Problems in antibody design against acyl carrier protein from Legionella

Target, Legionella acyl carrier protein: MKREQVTERIQELFRDVFDDQSLVIHESMSSSNLATWDSLHHISLLVAIQNEFQIKFSLIEIQDLQNIGSIIDLILQHVNAE
Starting antibody, each chain numbered from its own first residue: VH: EVQLVESGGGLVQPGGSLRLSCAASGFTISNKVIHWVRQAPGKGLEWVAYIRVSFGTTYYADSVKGRFTISADTSKNTAYLQMNSLRAEDTAVYYCARFPVRPHRGSESYWGQGTLVTVSS VL: DIQMTQSPSSLSASVGDRVTITCRASQSIISFLAWYQQKPGKAPKLLIYSASSLQSGVPSRFSGSRSGTDFTLTISSLQPEDFATYYCQQVINLPFTFGQGTKVEIK

The two are predicted to dock like this:
Amino acid sequence: MKREQVTERIQELFRDVFDDQSLVIHESMSSSNLATWDSLHHISLLVAIQNEFQIKFSLIEIQDLQNIGSIIDLILQHVNAE
Amino acid sequence: EVQLVESGGGLVQPGGSLRLSCAASGFTISNKVIHWVRQAPGKGLEWVAYIRVSFGTTYYADSVKGRFTISADTSKNTAYLQMNSLRAEDTAVYYCARFPVRPHRGSESYWGQGTLVTVSS
Amino acid sequence: DIQMTQSPSSLSASVGDRVTITCRASQSIISFLAWYQQKPGKAPKLLIYSASSLQSGVPSRFSGSRSGTDFTLTISSLQPEDFATYYCQQVINLPFTFGQGTKVEIK
């Protein structure tokens, strides 16, 4: 998959999880600069991503996430792995 | 008012086919996940299938993989379950549903009334 | 697949009794668990989401709790309208599996 395709899919997941159809994601967004992104939304988002892409993140991978850009990077690593 | 209404159930012979419909009103399915859940007479609930309508992402229970196909038509605001190669063990009431997955939105739980599928010779 | 083992399969209790129903997940589901009530001939009705959050319109006598992979639905004072079958469901990983159900009968 390409980065643009992943971004389109997670854009919908963010809108669904945060219950905000006007939300537009940017790669620099994180739980530190989006007030509604608390720990429960974070976990719910990761669950939604793992189900949508049929991937499983390790605890170390989850702990290393910094922002949406790093989430996209991690998704691409998993979906493009052979 | 949010509603899901199933239709298309009936009596069918083993090996036959049937298509169920799940008509939604009060919300648009285009950016939603729709599930099918079944319940055999006197038995518990069994999750059957899942569709994320926007991307067409689908998942199936092992018991129905290769025989059932979930789909959606956003112009009709309707999801479908195509059931092929039906077996007696597929006899059940079939529900379409939305489940709460968000921490603050439990009100996102909606179930239809169900439609009965009977597979019998 | 995540197996949800529900116990007991049935119970009888009197009006006013405290009733507990348990559900055990075969692996961690965090708090991604729902409890449903189903009356004969009706669709399931959501009672509890996220293991312990009470759905709007559900009486406060219903509560949910989690200890590790063990989940409990409690009815603090059973009422005549609580005669039903109760199901747990995990919603963390597909397939979103249900427990086998607990039938609650009023003596």
């Amino acid at each position: 998959m390409k980065r643009e395709q992943v971004t389109e899919r997670i854009q919908e997941l963010f809108r669904d999880v945060f219950d905000d159809q006007s939300l537009v994601i940017h790669e620099s967004m994180s739980s530190s600069n989006l007030a509604t992104w608390d720990s429960l939304h974070h976990i719910s988002l990761l669950v939604a991503i793992q189900n949508e892409f049929q991937i499983k993140f390790s605890l170390i991978e989850i702990q290393d996430l910094q922002n949406i850009g790093s989430i996209i990077d991690l998704i691409l690593q998993h979906v493009n792995a052979e | 008012e949010v509603q899901l209404v199933e239709s298309g159930g009936g009596l069918v012979q083993p090996g036959g086919s049937l298509r169920l419909s799940c008509a939604a009103s009060g919300f648009t399915i285009s950016n939603k996940v729709i599930h099918w859940v079944r319940q055999a007479p006197g038995k518990g609930l069994e999750w059957v299938a899942y569709i994320r309508v926007s991307f067409g992402t689908t998942y199936y229970a092992d018991s129905v993989k290769g025989r059932f196909t979930i789909s959606a038509d956003t112009s009709k605001n309707t999801a479908y379950l195509q059931m092929n190669s039906l077996r007696a063990e597929d006899t059940a009431v079939y529900y379409c549903a939305r489940f709460p997955v968000r921490p603050h939105r439990g009100s996102e739980s909606y179930w239809g009334q169900g439609t009965l599928v009977t597979v019998s010779s | 697949d995540i197996q949800m083992t529900q116990s007991p399969s049935s119970l009888s209790a009197s009006v006013g009794d405290r009733v507990t129903i348990t559900c055990r997940a075969s692996q961690s589901i965090i708090s991604f668990l729902a409890w449903y009530q189903q009356k004969p001939g009706k669709a399931p009705k959501l009672l509890i989401y996220s293991a312990s959050s009470l759905q709007s319109g559900v009486p406060s006598r219903f509560s949910g709790s989690r200890s590790g992979t063990d989940f409990t639905l409690t009815i603090s004072s059973l009422q005549p309208e609580d005669f039903a079958t109760y199901y747990c469901q995990q919603v963390i990983n597909l397939p979103f599996t249900f427990g086998q159900g607990t039938k609650v009968e009023i003596k």
Every verdict on binding below is inferred from predicted structures; nothing was measured.

1. Problem: The first mutant carries two replacements in the starting antibody, which is the first running best: heavy-chain R52T in CDR-H2 and light-chain F96S in CDR-L3. What happens to predicted binding? Solution: The mutant is strongly disfavored by the calculation, so the start is kept. In the start, heavy-chain R52 forms salt bridges with target E12, D16 and E52 and rests against L13, while light-chain F96 touches N51. The mutant's pose is too uncertain to read. Threonine has no charge to offer those acids, which may matter, but the pair cannot be separated here.

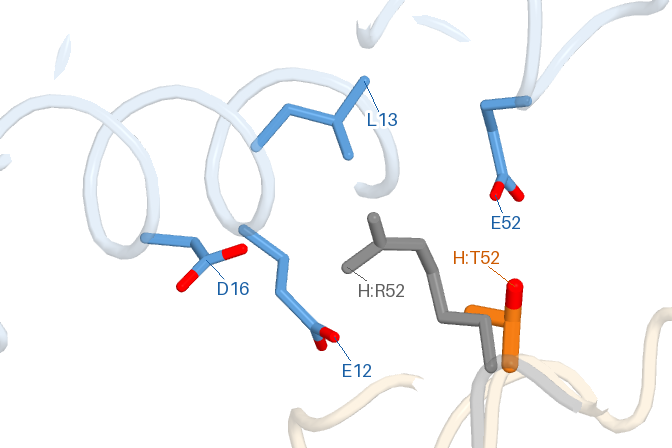
Heavy-chain R52T laid onto the earlier design's pose, with the old side chain gray, the new one orange and target E12, L13, D16 and E52 blue. Only one of the repeated predictions is pictured each time, with dashes for its possible hydrogen bonds; only those that persist from model to model count as bonds in the text.

2. Problem: Two replacements fall in CDR-H3, heavy-chain V101S and P103L. Does the loop tolerate them? Solution: The calculation gives a plain predicted loss, and the running best is unchanged. Heavy-chain V101 has no lasting contact with the target to lose, and P103 sits against target L40. Leucine is nonpolar too, so the contacts do not explain the result, and no trustworthy pose shows what replaces them.

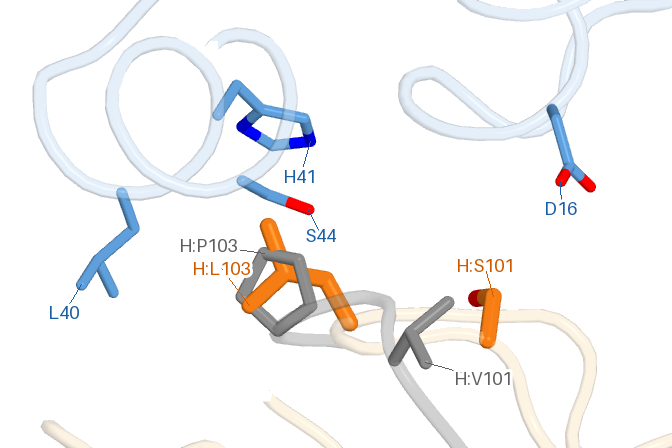
Heavy-chain V101S and P103L, shown with target D16, L40, H41 and S44.

3. Problem: Heavy-chain S54Y puts a large aromatic side chain in place of a small one in CDR-H2. Is there a use for the extra size? Solution: This replacement is strongly disfavored by the calculation and goes no further. Serine hydrogen-bonds to target E12; with tyrosine the model finds no placement it trusts. The likely reason is bulk where a small polar residue already fits.

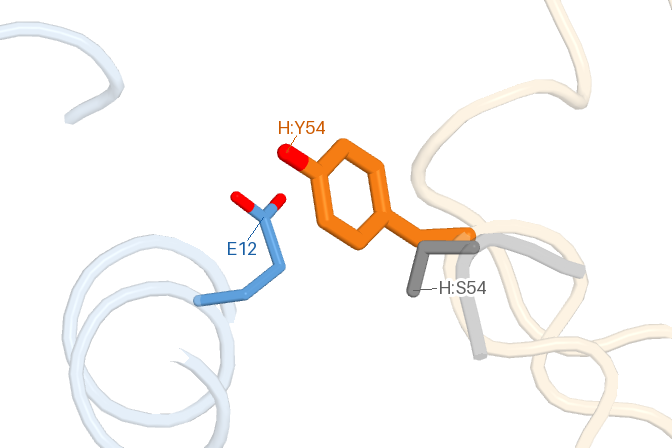
Heavy-chain S54Y beside target E12.

4. Problem: The next mutant pairs heavy-chain Y50N in CDR-H2 with light-chain I92S in CDR-L3. Can both positions become small and polar? Solution: A large predicted loss follows, and the start remains the running best. Heavy-chain Y50 has only a faint contact with target E52. Light-chain I92 does more, resting on V47 and making a backbone hydrogen bond to N51. Serine would give V47 less nonpolar surface, a possible cause, though the two replacements are not tested apart.

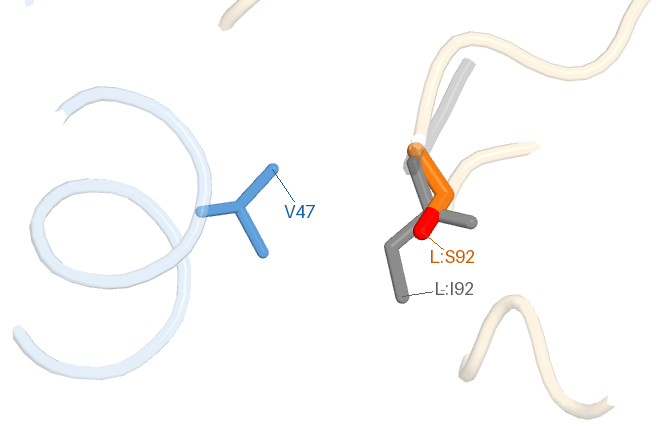
Light-chain I92S beside target V47.

5. Problem: Light-chain N93W replaces a polar residue in CDR-L3 with the largest aromatic one. Does that help or hinder? Solution: It is strongly favored by the calculation, and N93W is carried forward in the new running best. Asparagine only grazes target N51, whereas tryptophan lies across V47, Q50, N51 and K56. The broad ring probably fills surface that asparagine leaves open.

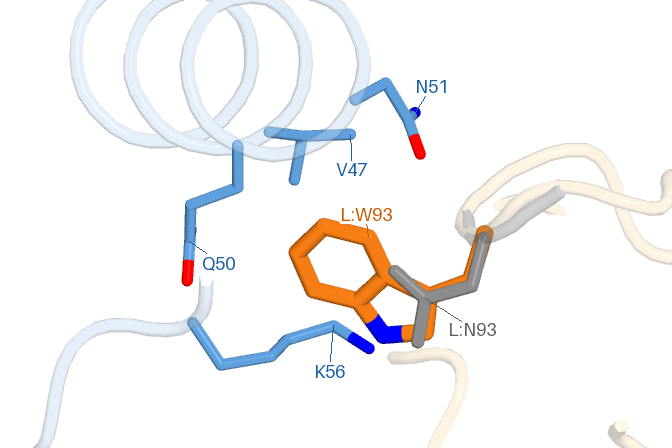
Light-chain N93W with target V47, Q50, N51 and K56.

6. Problem: Beside the new tryptophan, light-chain L94S makes a nonpolar CDR-L3 position polar. What is the effect? Solution: The replacement is disfavored by the calculation, and leucine stays. The backbone hydrogen bond from position 94 to target N51 survives, and serine adds a hydrogen bond to Q54. But leucine's contact with N51 goes, as do light-chain W93's contact with V47 and a hydrogen bond from heavy-chain Y59 to the backbone of N51. Heavy-chain R105 gains one to the backbone of D16. Lost nonpolar contact seems to outweigh the added polar ones.

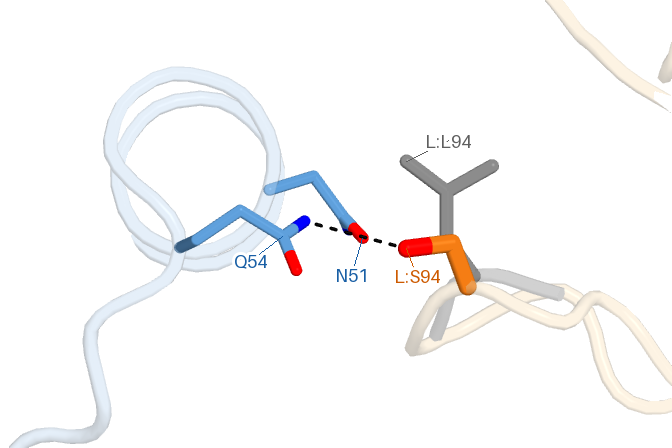
Light-chain L94S with target N51 and Q54.

7. Problem: Heavy-chain Y59G strips a CDR-H2 side chain away, while P103E adds an acid to CDR-H3. How much does the pair cost? Solution: Almost nothing: the mutant is level with the running best, which is retained. Tyrosine's hydrogen bonds to the backbone of target N51 and E52, and its contact with Q54, disappear. Glutamate keeps only a light touch on L40 and S44, and heavy-chain R52 lets go of L13. In exchange, heavy-chain S54 hydrogen-bonds to E12 and R105 to the backbone of D16. These gains may offset the losses, but the contacts cannot settle it.

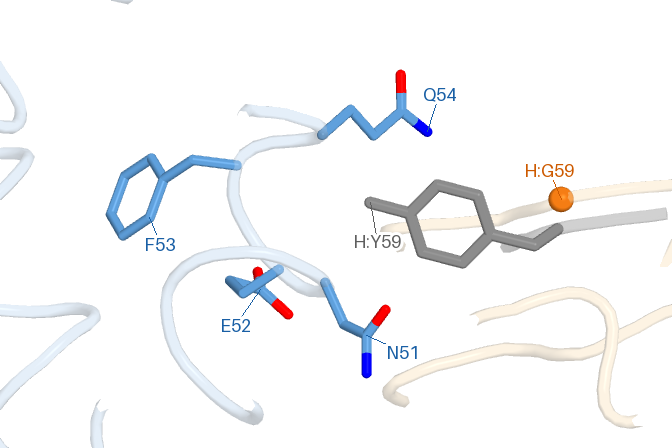
Heavy-chain Y59G with target N51, E52, F53 and Q54.

8. Problem: Heavy-chain F55E turns an aromatic CDR-H2 residue into an acid. Will the target accept it? Solution: The calculation strongly disfavors it, and phenylalanine stays. In the running best its ring covers target E8, R9 and E12. Glutamate yields no dependable pose. It lacks the ring and would bring negative charge near E8 and E12, a plausible reason despite the nearby arginine.

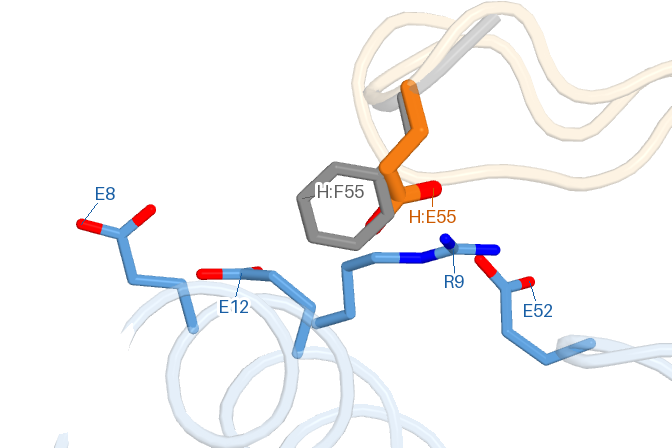
Heavy-chain F55E with target E8, R9, E12 and E52.

9. Problem: The same position now receives a neutral polar residue, heavy-chain F55N, together with H104T in CDR-H3. Is this any easier to accept? Solution: There is still a predicted loss, and neither replacement is kept. Asparagine hydrogen-bonds to target E52 but gives up the ring's contacts with E8, R9 and E12. Threonine still touches L40 but loses H104's contact and hydrogen bond with H41. Less aromatic surface may be to blame, with the share of each replacement unknown.

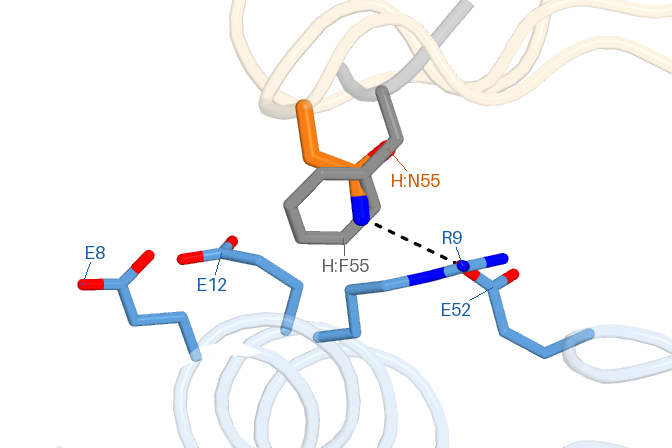
Heavy-chain F55N with target E8, R9, E12 and E52.

10. Problem: Two charges arrive at once, heavy-chain T57E in CDR-H2 and light-chain I30R in CDR-L1. Where does this lead? Solution: To a large predicted loss, with the running best untouched. Heavy-chain T57 hydrogen-bonds to target E52 and lies against it; light-chain I30 only brushes I43. The mutant has no pose firm enough to interpret. Glutamate facing E52 would set like charges together, a likely problem, but the pair hides whether arginine also does harm.

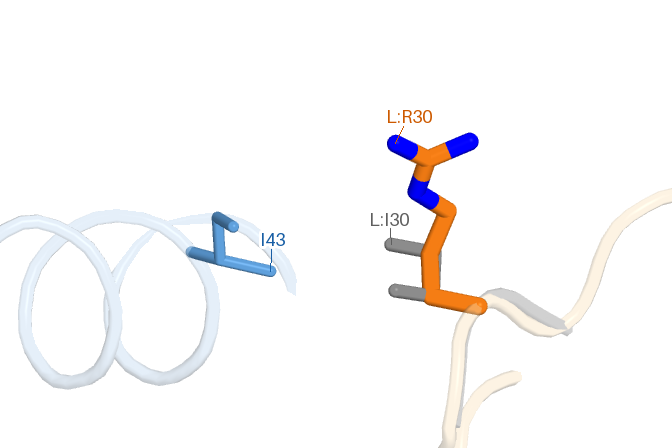
Light-chain I30R laid onto the earlier design's pose, beside target I43.

11. Problem: Heavy-chain F55D tries the shorter acid in CDR-H2, alongside light-chain F32L in CDR-L1. Does the mutant hold up? Solution: No, it is strongly disfavored by the calculation and is set aside. The heavy-chain ring at 55 covers target E8, R9 and E12, and the light-chain ring at 32 covers I43; the model gives no reliable view of what follows. Both replacements remove an aromatic ring, which may be the shared fault, though neither is isolated.

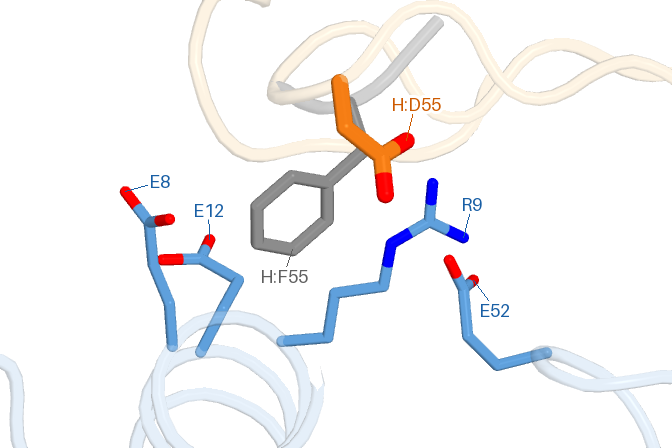
Heavy-chain F55D laid onto the earlier design's pose, with target E8, R9, E12 and E52.

12. Problem: Heavy-chain F55N returns, this time with R105Y in CDR-H3. Does the new partner change the verdict? Solution: The mutant again shows a predicted loss, and the running best stands. Asparagine makes only loose contact with target R9, E12 and E52. Tyrosine makes none that lasts, where R105 had a salt bridge with D19, and heavy-chain H104 leaves H41. New contacts form from heavy-chain S54 to E12, R102 to D19 and P103 to S44, yet they do not rescue the mutant. The missing ring and missing charge are both candidate causes.

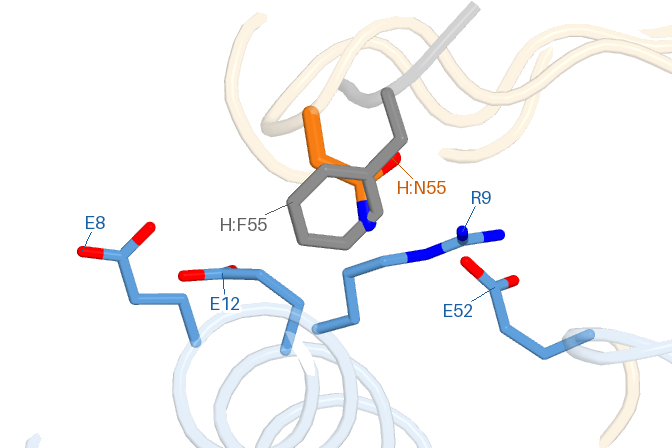
Heavy-chain F55N with target E8, R9, E12 and E52.

13. Problem: Heavy-chain Y50K adds a positive charge in CDR-H2, and H104F adds an aromatic ring in CDR-H3. What do they do together? Solution: They are favored by the calculation, a plain gain, and both are carried forward with light-chain N93W. Lysine forms a salt bridge with target E52, where tyrosine has no lasting contact. Phenylalanine keeps L40 and H41 and adds V17, though histidine's hydrogen bond to H41 goes. Heavy-chain R52 and S54 now bond to E12, and R102 to D19, while Y59 loses its hydrogen bonds to the backbone of N51 and E52. Opposite charge at E52 probably helps, but the credit cannot be divided.

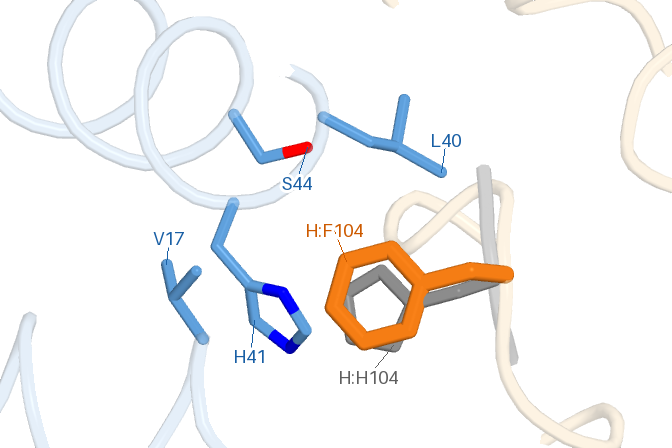
Heavy-chain H104F with target V17, L40, H41 and S44.

14. Problem: Heavy-chain F104I swaps the new CDR-H3 ring for a branched nonpolar side chain. Is the ring needed? Solution: The calculation sees no real difference, so phenylalanine is kept. Isoleucine drops the contacts with target V17, L40 and H41, while light-chain F32 gains S44. The contacts do not explain such a small effect; perhaps the ring contributes little here.

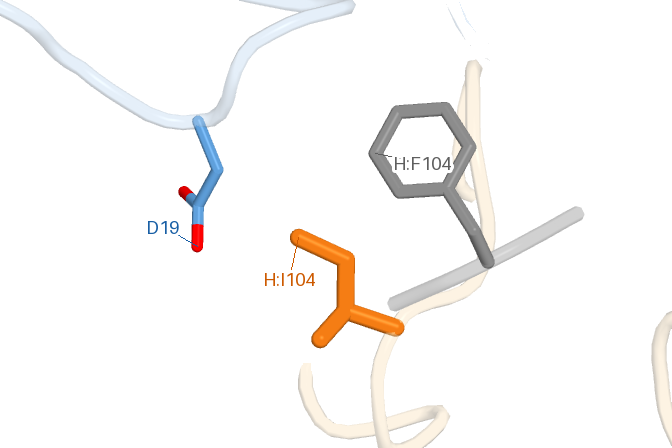
Heavy-chain F104I near target D19, with the old binder laid onto the new pose.

15. Problem: Light-chain F32L now stands alone in CDR-L1. Can leucine do the ring's work? Solution: It brings a predicted loss, and phenylalanine remains. The ring rests on target I43; leucine finds no steady partner, and light-chain W93 also loses K56. Leucine is nonpolar but not aromatic, so the flat ring itself may matter.

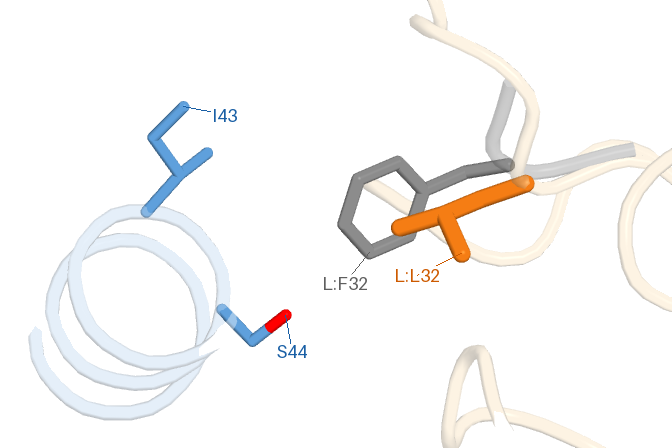
Light-chain F32L with target I43 and S44.

16. Problem: Heavy-chain R52Y tests the CDR-H2 arginine by itself, offering a large aromatic side chain instead. Is size enough? Solution: Evidently not, as the replacement is strongly disfavored by the calculation and arginine stays. Arginine bridges target E12, D16 and E52 and rests on L13; with tyrosine, no convincing pose emerges. The lost positive charge is the likeliest reason.

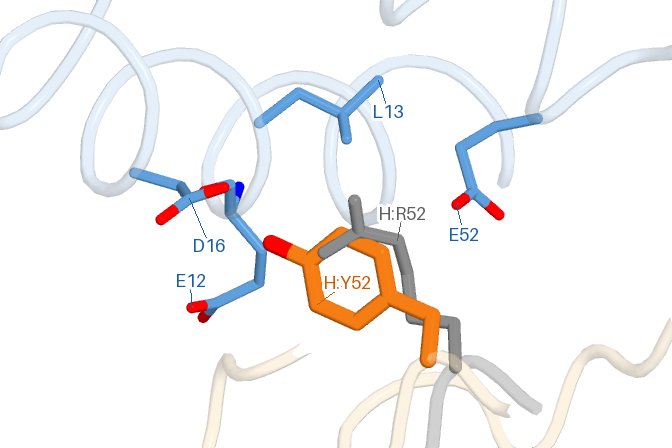
Heavy-chain R52Y with target E12, L13, D16 and E52.

17. Problem: Heavy-chain R105K keeps a positive charge in CDR-H3, and light-chain L94R brings one to CDR-L3. Is the combination tolerated? Solution: A large predicted loss says otherwise, and neither is adopted. Heavy-chain R105 has only slight contact with target F18 and D19 in the running best. Light-chain L94 lies on N51 and hydrogen-bonds to it through its backbone. Losing that nonpolar side chain may hurt, but no clear pose confirms it, and the pair is not separated.

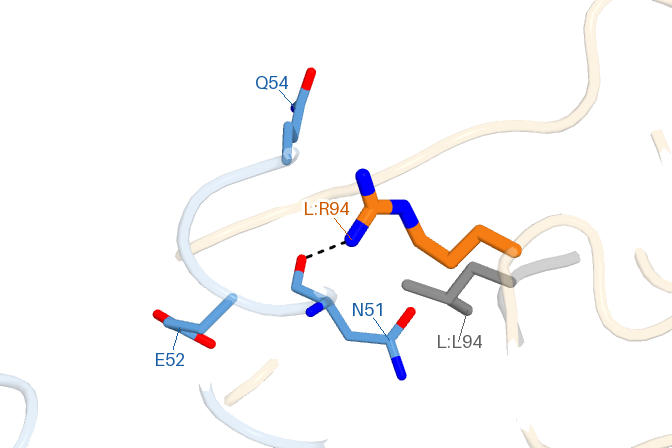
Light-chain L94R with target N51, E52 and Q54.

18. Problem: Light-chain F32V offers a still smaller nonpolar side chain in CDR-L1. How does it compare? Solution: It is strongly disfavored by the calculation, and the running best keeps its phenylalanine. The ring's contact with target I43 has no readable successor. Valine is small and not aromatic, so it probably covers too little of this surface.

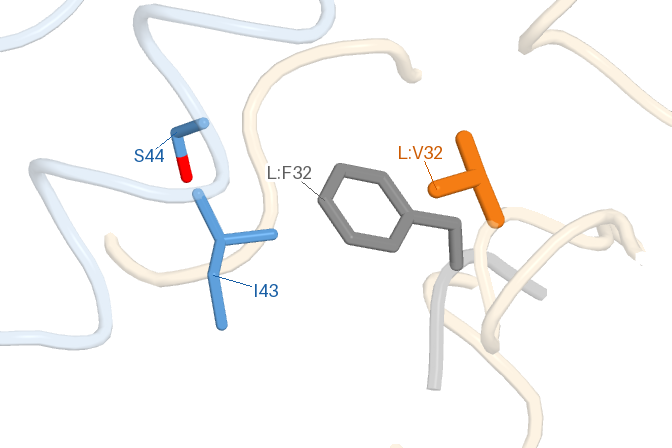
Light-chain F32V with target I43 and S44.

The overall best therefore carries heavy-chain Y50K and H104F with light-chain N93W, and the calculation strongly favors it over the start.
Final antibody: VH: EVQLVESGGGLVQPGGSLRLSCAASGFTISNKVIHWVRQAPGKGLEWVAKIRVSFGTTYYADSVKGRFTISADTSKNTAYLQMNSLRAEDTAVYYCARFPVRPFRGSESYWGQGTLVTVSS VL: DIQMTQSPSSLSASVGDRVTITCRASQSIISFLAWYQQKPGKAPKLLIYSASSLQSGVPSRFSGSRSGTDFTLTISSLQPEDFATYYCQQVIWLPFTFGQGTKVEIK

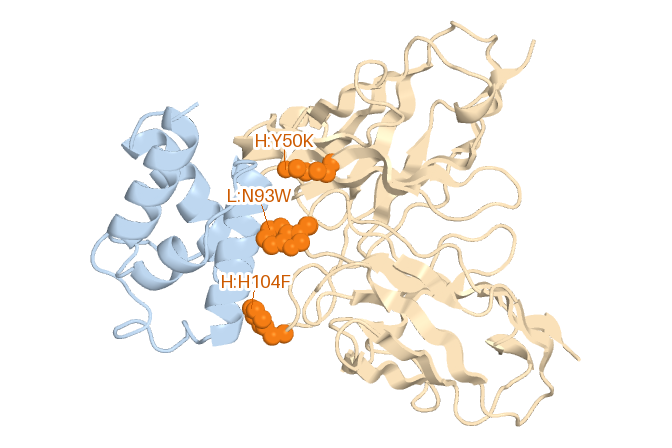
The whole final complex, target pale blue and binder pale orange, with the side chains that differ from the start as orange spheres.

What this target wants from a binder, as far as the predictions show, is positive charge set against its acids and aromatic surface on either side. Heavy-chain position 52 favors arginine, facing target E12, D16 and E52; tyrosine alone fails there. Lysine at heavy-chain 50 suits E52, though its gain came together with H104F. Heavy-chain R102 reaches D16 and D19 but was never varied.

Aromatic rings are favored at light-chain 93, where tryptophan spans V47, Q50, N51 and K56, and at light-chain 32, where leucine and valine both lose. Heavy-chain 55 also appears to want its ring over E8, R9 and E12: glutamate alone fails, and asparagine and aspartate lose in company. Light-chain 94 favors leucine over serine, with arginine doubtful because it was paired. Heavy-chain 54 should stay small.

Some positions look more forgiving. Heavy-chain 104 accepts phenylalanine or isoleucine about equally, and losing the heavy-chain Y59 side chain costs little when paired with P103E.

The predictions advise against acids at heavy-chain 55 and, less certainly, at 57, close to the target's own acids. They also advise against bulk at heavy-chain 54 and against trading away the light chain's nonpolar contacts for polar ones.